Engineer: The most distinctive feature of this site is a phenylalanine on the target, set between two glycines. The target is the glycerol-3-phosphate dehydrogenase C-terminal domain-containing protein from Staphylococcus, possibly only one domain of it, and the binder is a nanobody. Numbering simply runs along each chain.
Target sequence: NTKGLAISGGDVGGSKNFDAFVEQKVDVAKGFGIDEDVARRLASKYGSNVDELFNIAQTFQYHDSKLPLEIYVELVYSIQQEMVYKPNDFLVRRSGKMYFNIKDVLDYKDAVIDIMADMLDYSPAQIEAYTEEVEQAIKEAQHGNNQPAVKE
Starting nanobody: EVQLLESGGGLVQPGGSLRLSCAASGRTDSLNLMGWFRQAPGKGREFVATIRVGNGIKYYGDSVKGRFTISRDNSKNTAYLQMNSLRAEDTAVYYCAAIVVERLAKLDLTSTMYWGQGTQVTVSS

The predicted pose of the binder on its target:
Amino acid sequence: NTKGLAISGGDVGGSKNFDAFVEQKVDVAKGFGIDEDVARRLASKYGSNVDELFNIAQTFQYHDSKLPLEIYVELVYSIQQEMVYKPNDFLVRRSGKMYFNIKDVLDYKDAVIDIMADMLDYSPAQIEAYTEEVEQAIKEAQHGNNQPAVKE
Amino acid sequence: EVQLLESGGGLVQPGGSLRLSCAASGRTDSLNLMGWFRQAPGKGREFVATIRVGNGIKYYGDSVKGRFTISRDNSKNTAYLQMNSLRAEDTAVYYCAAIVVERLAKLDLTSTMYWGQGTQVTVSS
């Protein structure tokens, strides 16, 4: 995301041009029925790539899905453009930390797996294996891989 | 693929009216959204109006609400933008846009956006 790259001592460098870019993208997003706050976050995060997320958003109305629009477009984008293949690639980012809070993961994991299975043509064995990987990641997050060491 | 044939622009005095048309042809059976965006010299592309094909829901930019009306003839895959009470600030190139959504699998959908070549609207006394 260009905002993360531009941070220097609280100055985002070129921030006025970037803010204008973001607001122009928010205006465009209104025409596609995307909430302004969602559009602003997406434009800030994805920069010039955000047009593809707005395009993906047009498929959202065909889902009876528990995913919020913002999560849905990020998932589809990650599959198409960021080579995400397994559900944990999306749910558990490169740092090994659970990207979403545990409640959101529990609420959304089934929808994430279902969408990925269709898009990536998972076999039944893959669905089972990847579901187990997600459940193991949830168990590890609940039991605190990030907690301080406990003294005996 | 979808082609967009635009018509209806021109020169008009302030307070006047114009009607833009955009006819979609080609693979239009999955057409999902049609509408217009505009671009004035030195500015970014601005949302004007869109209409959702399936349910007819209309969206309008703040600067045109109450003055512009979007509609669609379902049988011809043609959208219309009625522009009333035109102002100098409405001077721009108006681009028709259309979105096609196709289903590849139950939960695997793709969306493609098409743009017209643009139609000049000039509001000048």
What surrounds that phenylalanine?

Analyst: It is Phe32, with Gly31 and Gly33 beside it. In the starting model, the binder's Leu33, Phe37, Ile99 and Met113 pack against it. Further along, CDR3 reaches the target's Asn55, Thr59, Tyr62 and Asp118. Every structure and every outcome here is computed; nothing has been measured at the bench.

Engineer: The first trial combines R52I in CDR2 with A105V, T110S and S111T in CDR3. What do the old residues do?

Analyst: Arg52 hydrogen-bonds to Gln58 and to the backbone of Phe32. Ser111 bonds with Asn55, while Ala105 and Thr110 merely graze Asp118 and Thr59. The combination ranks far lower than the template, which stays unchanged. The model finds no reliable placement for the variant, so there are no new contacts to read, and the blame can't be divided among the substitutions.

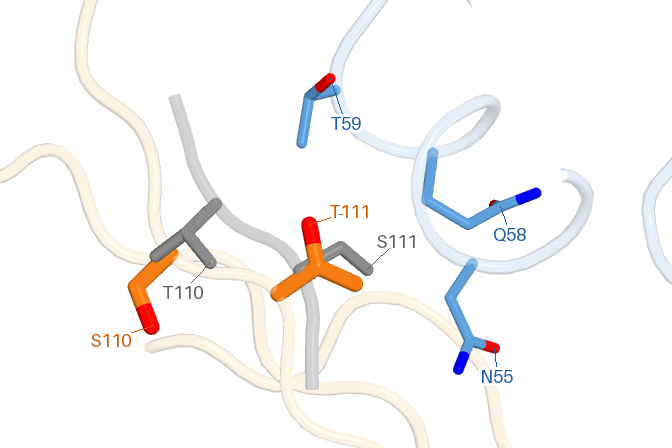
Close-up of S111T and T110S near the target's Asn55, Gln58 and Thr59, with old side chains gray, new ones orange and target residues blue. Throughout, dashed lines are the polar contacts of just the one model drawn; the discussion ignores those that don't recur across predictions.

Engineer: Next is T50W alone, in CDR2. Thr50 packs on Gly31 and its side chain hydrogen-bonds to that glycine's backbone. Does a large aromatic work there?

Analyst: It is predicted to destabilize the complex severely, and the template stands. No dependable pose emerges. Tryptophan is much bulkier than threonine, so crowding against Gly31 is a likely cause.

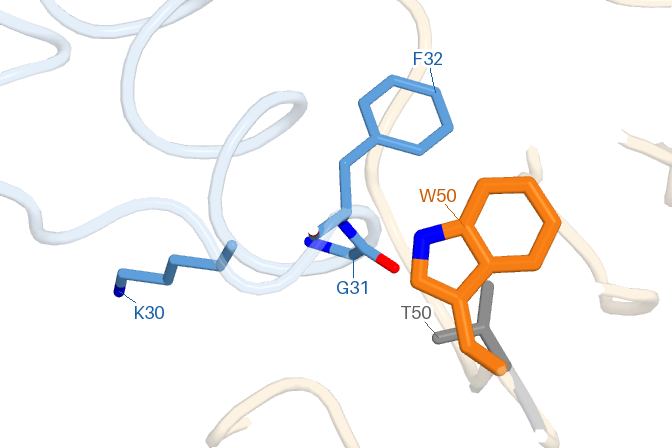
Close-up of T50W, laid onto the earlier design's pose, with the target's Lys30, Gly31 and Phe32.

Engineer: And T110I in CDR3, where Thr110 only brushes Thr59?

Analyst: The trial is level with the template, which is kept. Ile110 brushes Thr59 just as lightly, so the substitution probably has little to act on.

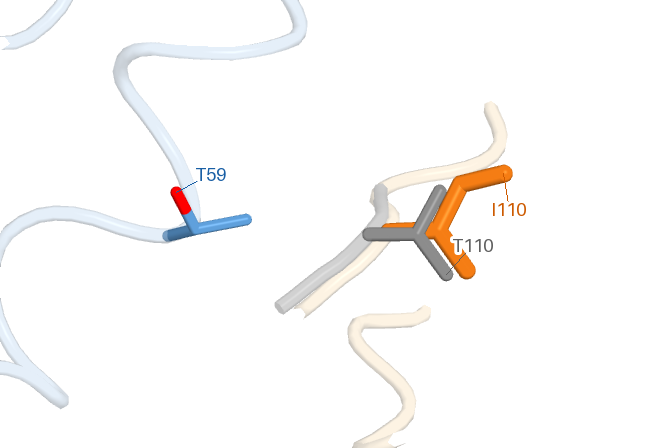
Close-up of T110I beside the target's Thr59.

Engineer: I99R puts a positive charge in CDR3 where Ile99 packs on Phe32 and Gln58. How does it fare?

Analyst: It ranks far lower, and the template keeps Ile99. The predicted interface is no longer well defined. A long charged side chain is probably a poor replacement for a greasy one facing Phe32.

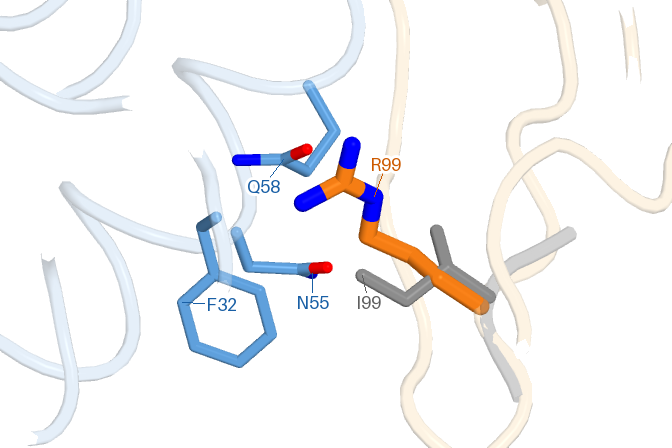
Close-up of I99R, laid onto the earlier design's pose, with the target's Phe32, Asn55 and Gln58.

Engineer: Now four together: N32L and L33V in CDR1, Y59W in CDR2 and S111E in CDR3. What is at stake?

Analyst: Asn32 hydrogen-bonds to Tyr62, Leu33 packs on Phe32, Tyr59 packs on Gly33, and Ser111 holds Asn55 through hydrogen bonds. The set is predicted to destabilize the complex by a wide margin, and none of it is carried forward. With no trustworthy pose, the contacts can't show which substitution is responsible.

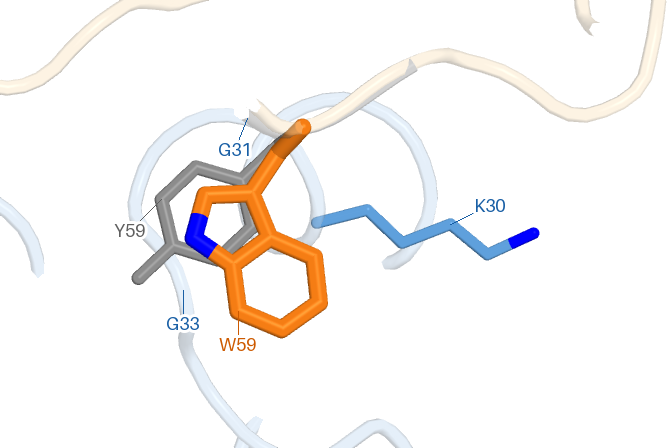
Close-up of Y59W, laid onto the earlier design's pose, with the target's Lys30, Gly31 and Gly33.

Engineer: Back to position 50 with T50Q. Glutamine is polar like threonine, but longer. Can it replace the contact with Gly31?

Analyst: Apparently not: the trial falls far below the template, which retains Thr50. Again no firm pose appears. Since glutamine can also hydrogen-bond, its extra length is the likelier problem.

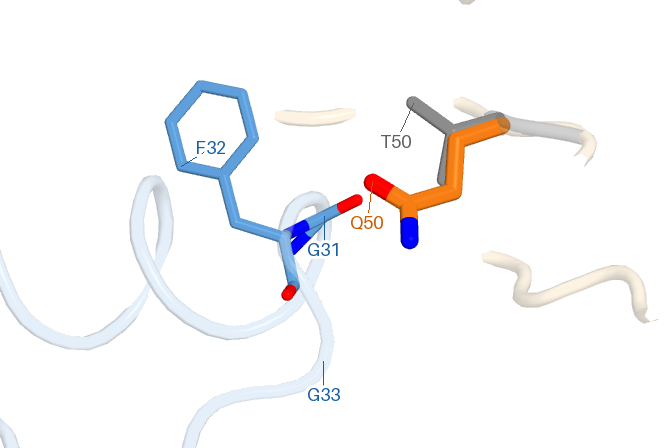
Close-up of T50Q, laid onto the earlier design's pose, with the target's Gly31, Phe32 and Gly33.

Engineer: Then R52K comes with D108G, T110G and M113P. Arg52 bonds to Gln58 and the Phe32 backbone, Asp108 packs on Met119, Thr110 skims Thr59, and Met113 packs on Phe32. What happens?

Analyst: The trial ranks lower, and the template is unchanged. Lys52 keeps only the Gln58 bond, Gly108 and Gly110 make slight contacts, and Pro113 leaves Phe32. The binder's Arg103 gains a salt bridge with Asp118, but Leu107 loses its packing on His63, Asp114 and Ile115. Lost packing may outweigh the new charge pair, though the substitutions can't be separated.

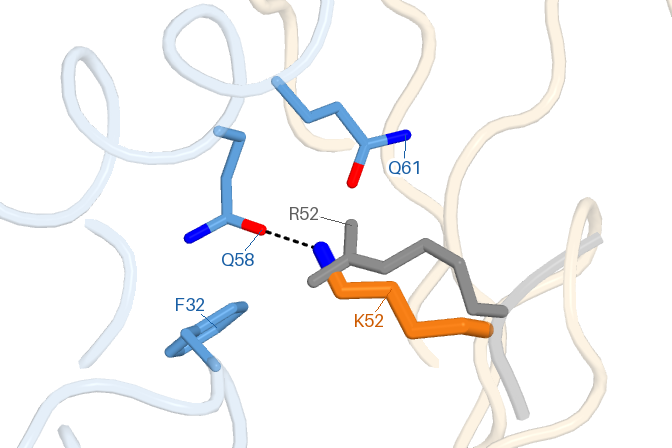
Close-up of R52K with the target's Phe32, Gln58 and Gln61.

Engineer: A105S is a small change in CDR3, where Ala105 just grazes Asp118. Does a hydroxyl matter?

Analyst: The substitution ranks higher and enters the template. Ser105 hydrogen-bonds to Asp118, and the backbone of Asp108 on the binder now does so too. A small polar group facing an acidic residue is a plausible reason for the predicted gain.

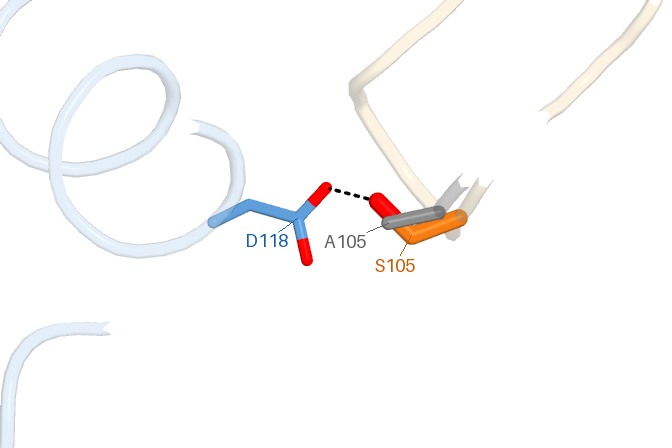
Close-up of A105S with the target's Asp118.

Engineer: With Ser105 in place, S111A removes a hydroxyl. Ser111 packs on Asn55 and hydrogen-bonds to it through both side chain and backbone. Is it missed?

Analyst: Yes, the trial is predicted to destabilize the complex, and Ser111 stays. Ala111 still packs on Asn55 but makes none of those hydrogen bonds, a loss that may account for the drop.

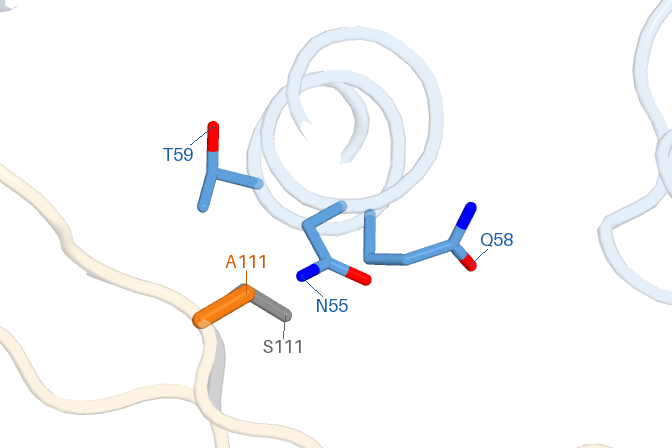
Close-up of S111A with the target's Asn55, Gln58 and Thr59.

Engineer: L107T swaps a greasy CDR3 residue for a smaller, polar one. Leu107 packs on His63, Asp114, Ile115 and Asp118, and its backbone bonds to Asp118. Which way does it go?

Analyst: It ranks lower, so Leu107 remains. Thr107 adds a side-chain hydrogen bond to Asp118 and keeps the backbone one, but no longer packs on His63 or Asp114. The smaller side chain probably gives up more than the new bond returns.

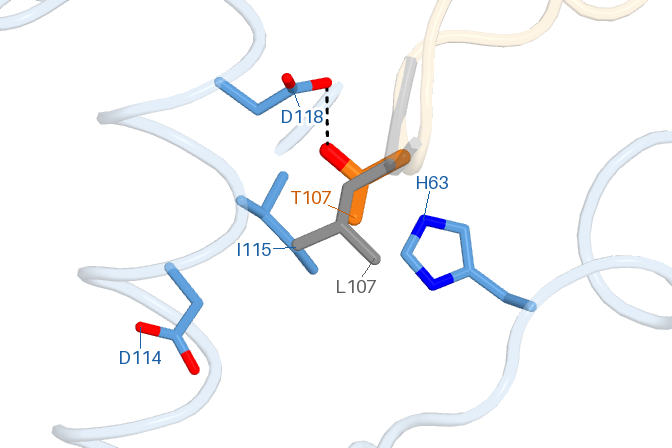
Close-up of L107T with the target's His63, Asp114, Ile115 and Asp118.

Engineer: The same exchange two residues on is L109T. Leu109 packs on Thr59, Tyr62 and His63.

Analyst: This one lands far below the template and is dropped. Thr109 packs only on Thr59. Elsewhere, Asn32 loses its bond to Tyr62 and Ser105 its bond to Asp118, while Lys106 and Leu107 pick up some packing on Asp118 and Met119. Losing greasy surface beside Tyr62 is a likely contributor.

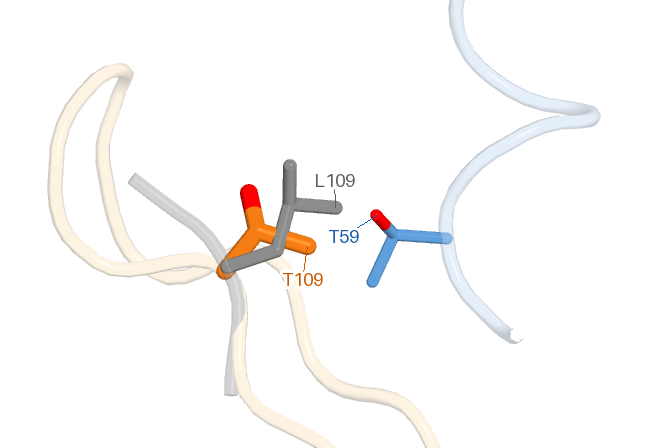
Close-up of L109T beside the target's Thr59, with the old binder laid onto the new pose.

Engineer: At 111 again, S111V offers a greasy side chain in place of the serine that bonds to Asn55. Is that a fair trade?

Analyst: The prediction says no: the trial ranks lower and Ser111 is retained. The whole pose shifts, with Val111 packing on Thr2 and Gln58 instead of Asn55, and Ser105 losing Asp118. Valine can't hydrogen-bond through its side chain, which may be why the hold on Asn55 goes.

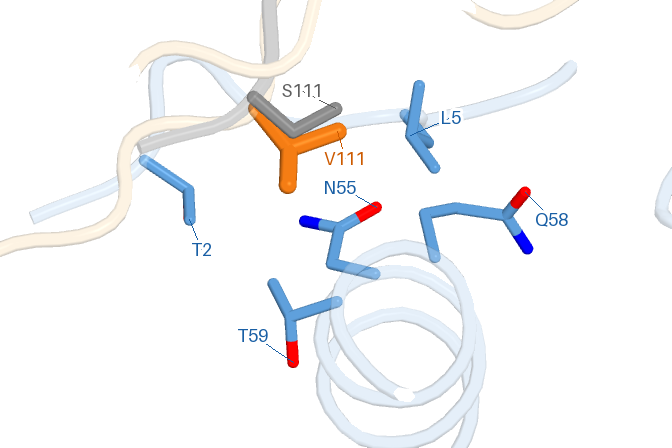
Close-up of S111V with the target's Thr2, Leu5, Asn55, Gln58 and Thr59, the old binder laid onto the new pose.

Engineer: In CDR1, N32H replaces an asparagine that packs on Tyr62 and hydrogen-bonds to it. What does histidine do?

Analyst: It is predicted to stabilize the complex, and His32 joins Ser105 in the template. His32 bonds to both Gln58 and Tyr62 and packs on them and Gln61. Arg52 moves its bond from Gln58 to Gln61. A ring that is both aromatic and polar plausibly suits this mixed patch.

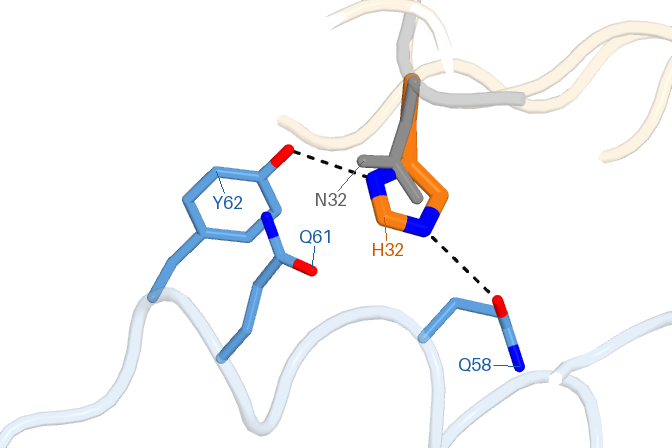
Close-up of N32H with the target's Gln58, Gln61 and Tyr62.

Engineer: S111A is repeated on this newer template. Ser111 still makes its hydrogen bonds to Asn55. Same answer as before?

Analyst: No, this time it is roughly even with the template, which keeps serine. Ala111 again only packs on Asn55, so those lost bonds alone don't settle the ranking. Arg52 regains a bond to Gln58, which may compensate.

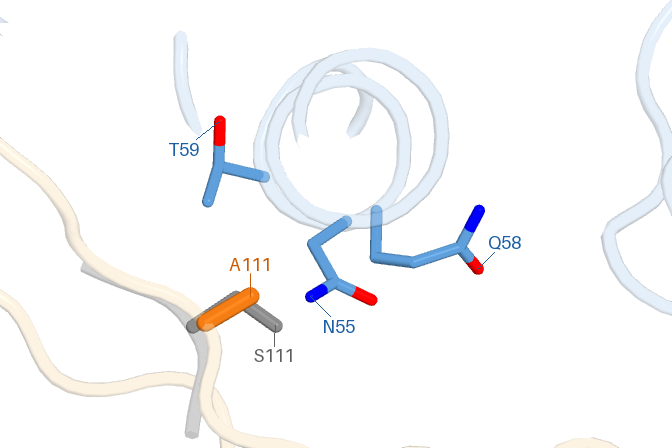
Close-up of S111A on the template carrying His32, with the target's Asn55, Gln58 and Thr59.

Engineer: Another group: T50I, I99P, L107I and S111N. Thr50 sits on Gly31, Ile99 on Phe32 and Gln58, Leu107 against His63, Asp114, Ile115 and Asp118, and Ser111 on Asn55.

Analyst: Together they rank far lower, and the template is untouched. The model offers no credible pose, so the contacts don't reveal which change does the harm.

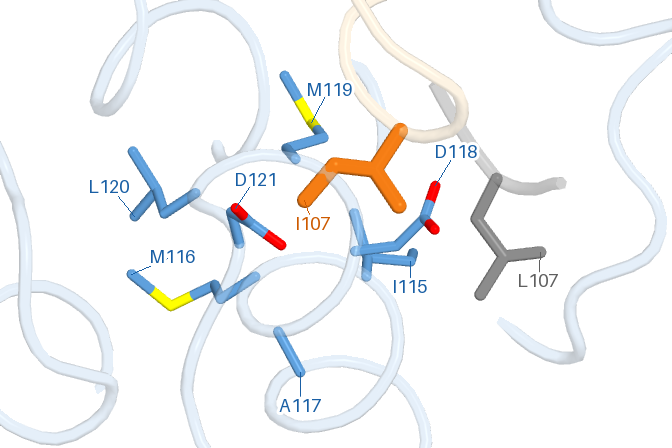
Close-up of L107I, laid onto the earlier design's pose, with the target's Ile115 to Asp118 among the residues drawn.

Engineer: Then R52F and I57D in CDR2, with L107Y and M113Q in CDR3. Arg52 bonds to Gln61 and the Phe32 backbone, Ile57 has no steady contact, Leu107 packs around Asp118, and Met113 packs on Phe32.

Analyst: The group ranks higher, and all four substitutions enter the template. Phe52 packs on Phe32, and Tyr107 keeps Leu107's packing and its backbone bond to Asp118, though not the one to His63. Asp57 still touches nothing steadily, and Gln113 only skims Phe32 and Asn55. Aromatic packing of Phe52 on Phe32 may help, but no trial isolates it.

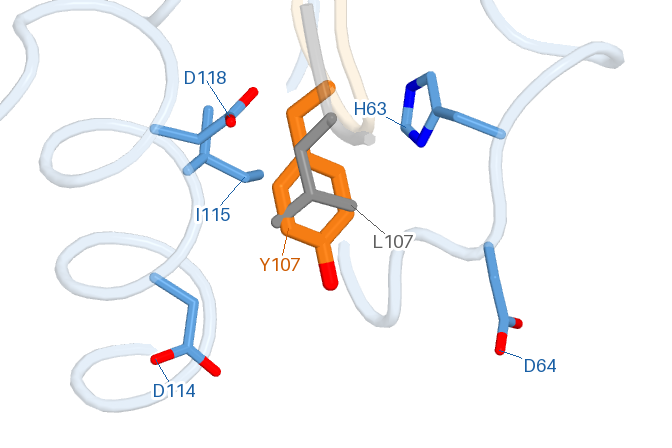
Close-up of L107Y with the target's His63, Asp64, Asp114, Ile115 and Asp118.

Engineer: So which design comes out on top?

Analyst: That template does, carrying A105S, N32H, R52F, I57D, L107Y and M113Q. It ranks far higher than the starting nanobody, with a confidently modelled interface.
Best design: EVQLLESGGGLVQPGGSLRLSCAASGRTDSLHLMGWFRQAPGKGREFVATIFVGNGDKYYGDSVKGRFTISRDNSKNTAYLQMNSLRAEDTAVYYCAAIVVERLSKYDLTSTQYWGQGTQVTVSS

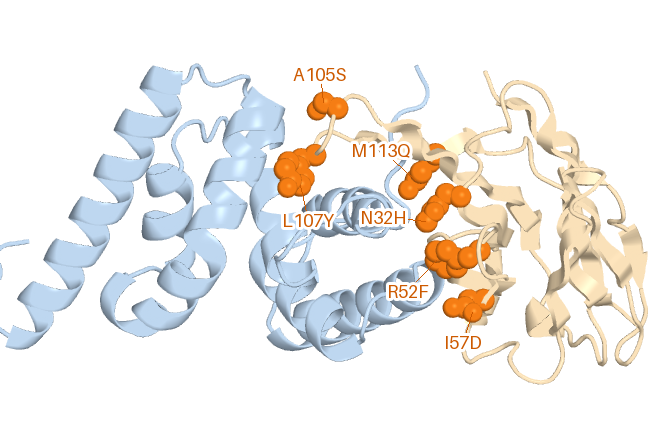
The whole complex, target pale blue and binder pale orange, with side chains that differ from the start shown as orange spheres.

Engineer: What does this target want from a binder?

Analyst: Around Phe32, the predictions favor greasy or aromatic side chains: isoleucine at 99, where arginine alone is very costly, and perhaps phenylalanine at 52, seen only within a group. Beside Gly31, threonine at 50 is favored, since tryptophan and glutamine each rank far lower. Around Tyr62, they favor histidine at 32, able to pack and hydrogen-bond, and leucine at 109 rather than threonine.

Near Asp118, a small polar serine at 105 is favored, alongside a broad side chain at 107. Leucine serves there, tyrosine arrives in a successful group, and threonine falls short despite its extra bond. At 111, serine remains the safest choice for Asn55: valine ranks lower, while alanine's cost depends on the template. Position 110 seems tolerant of isoleucine. What to avoid, then, is charge against Phe32, bulk against Gly31 and trimmed side chains at 107 and 109. Whether any of these designs truly binds is still unknown.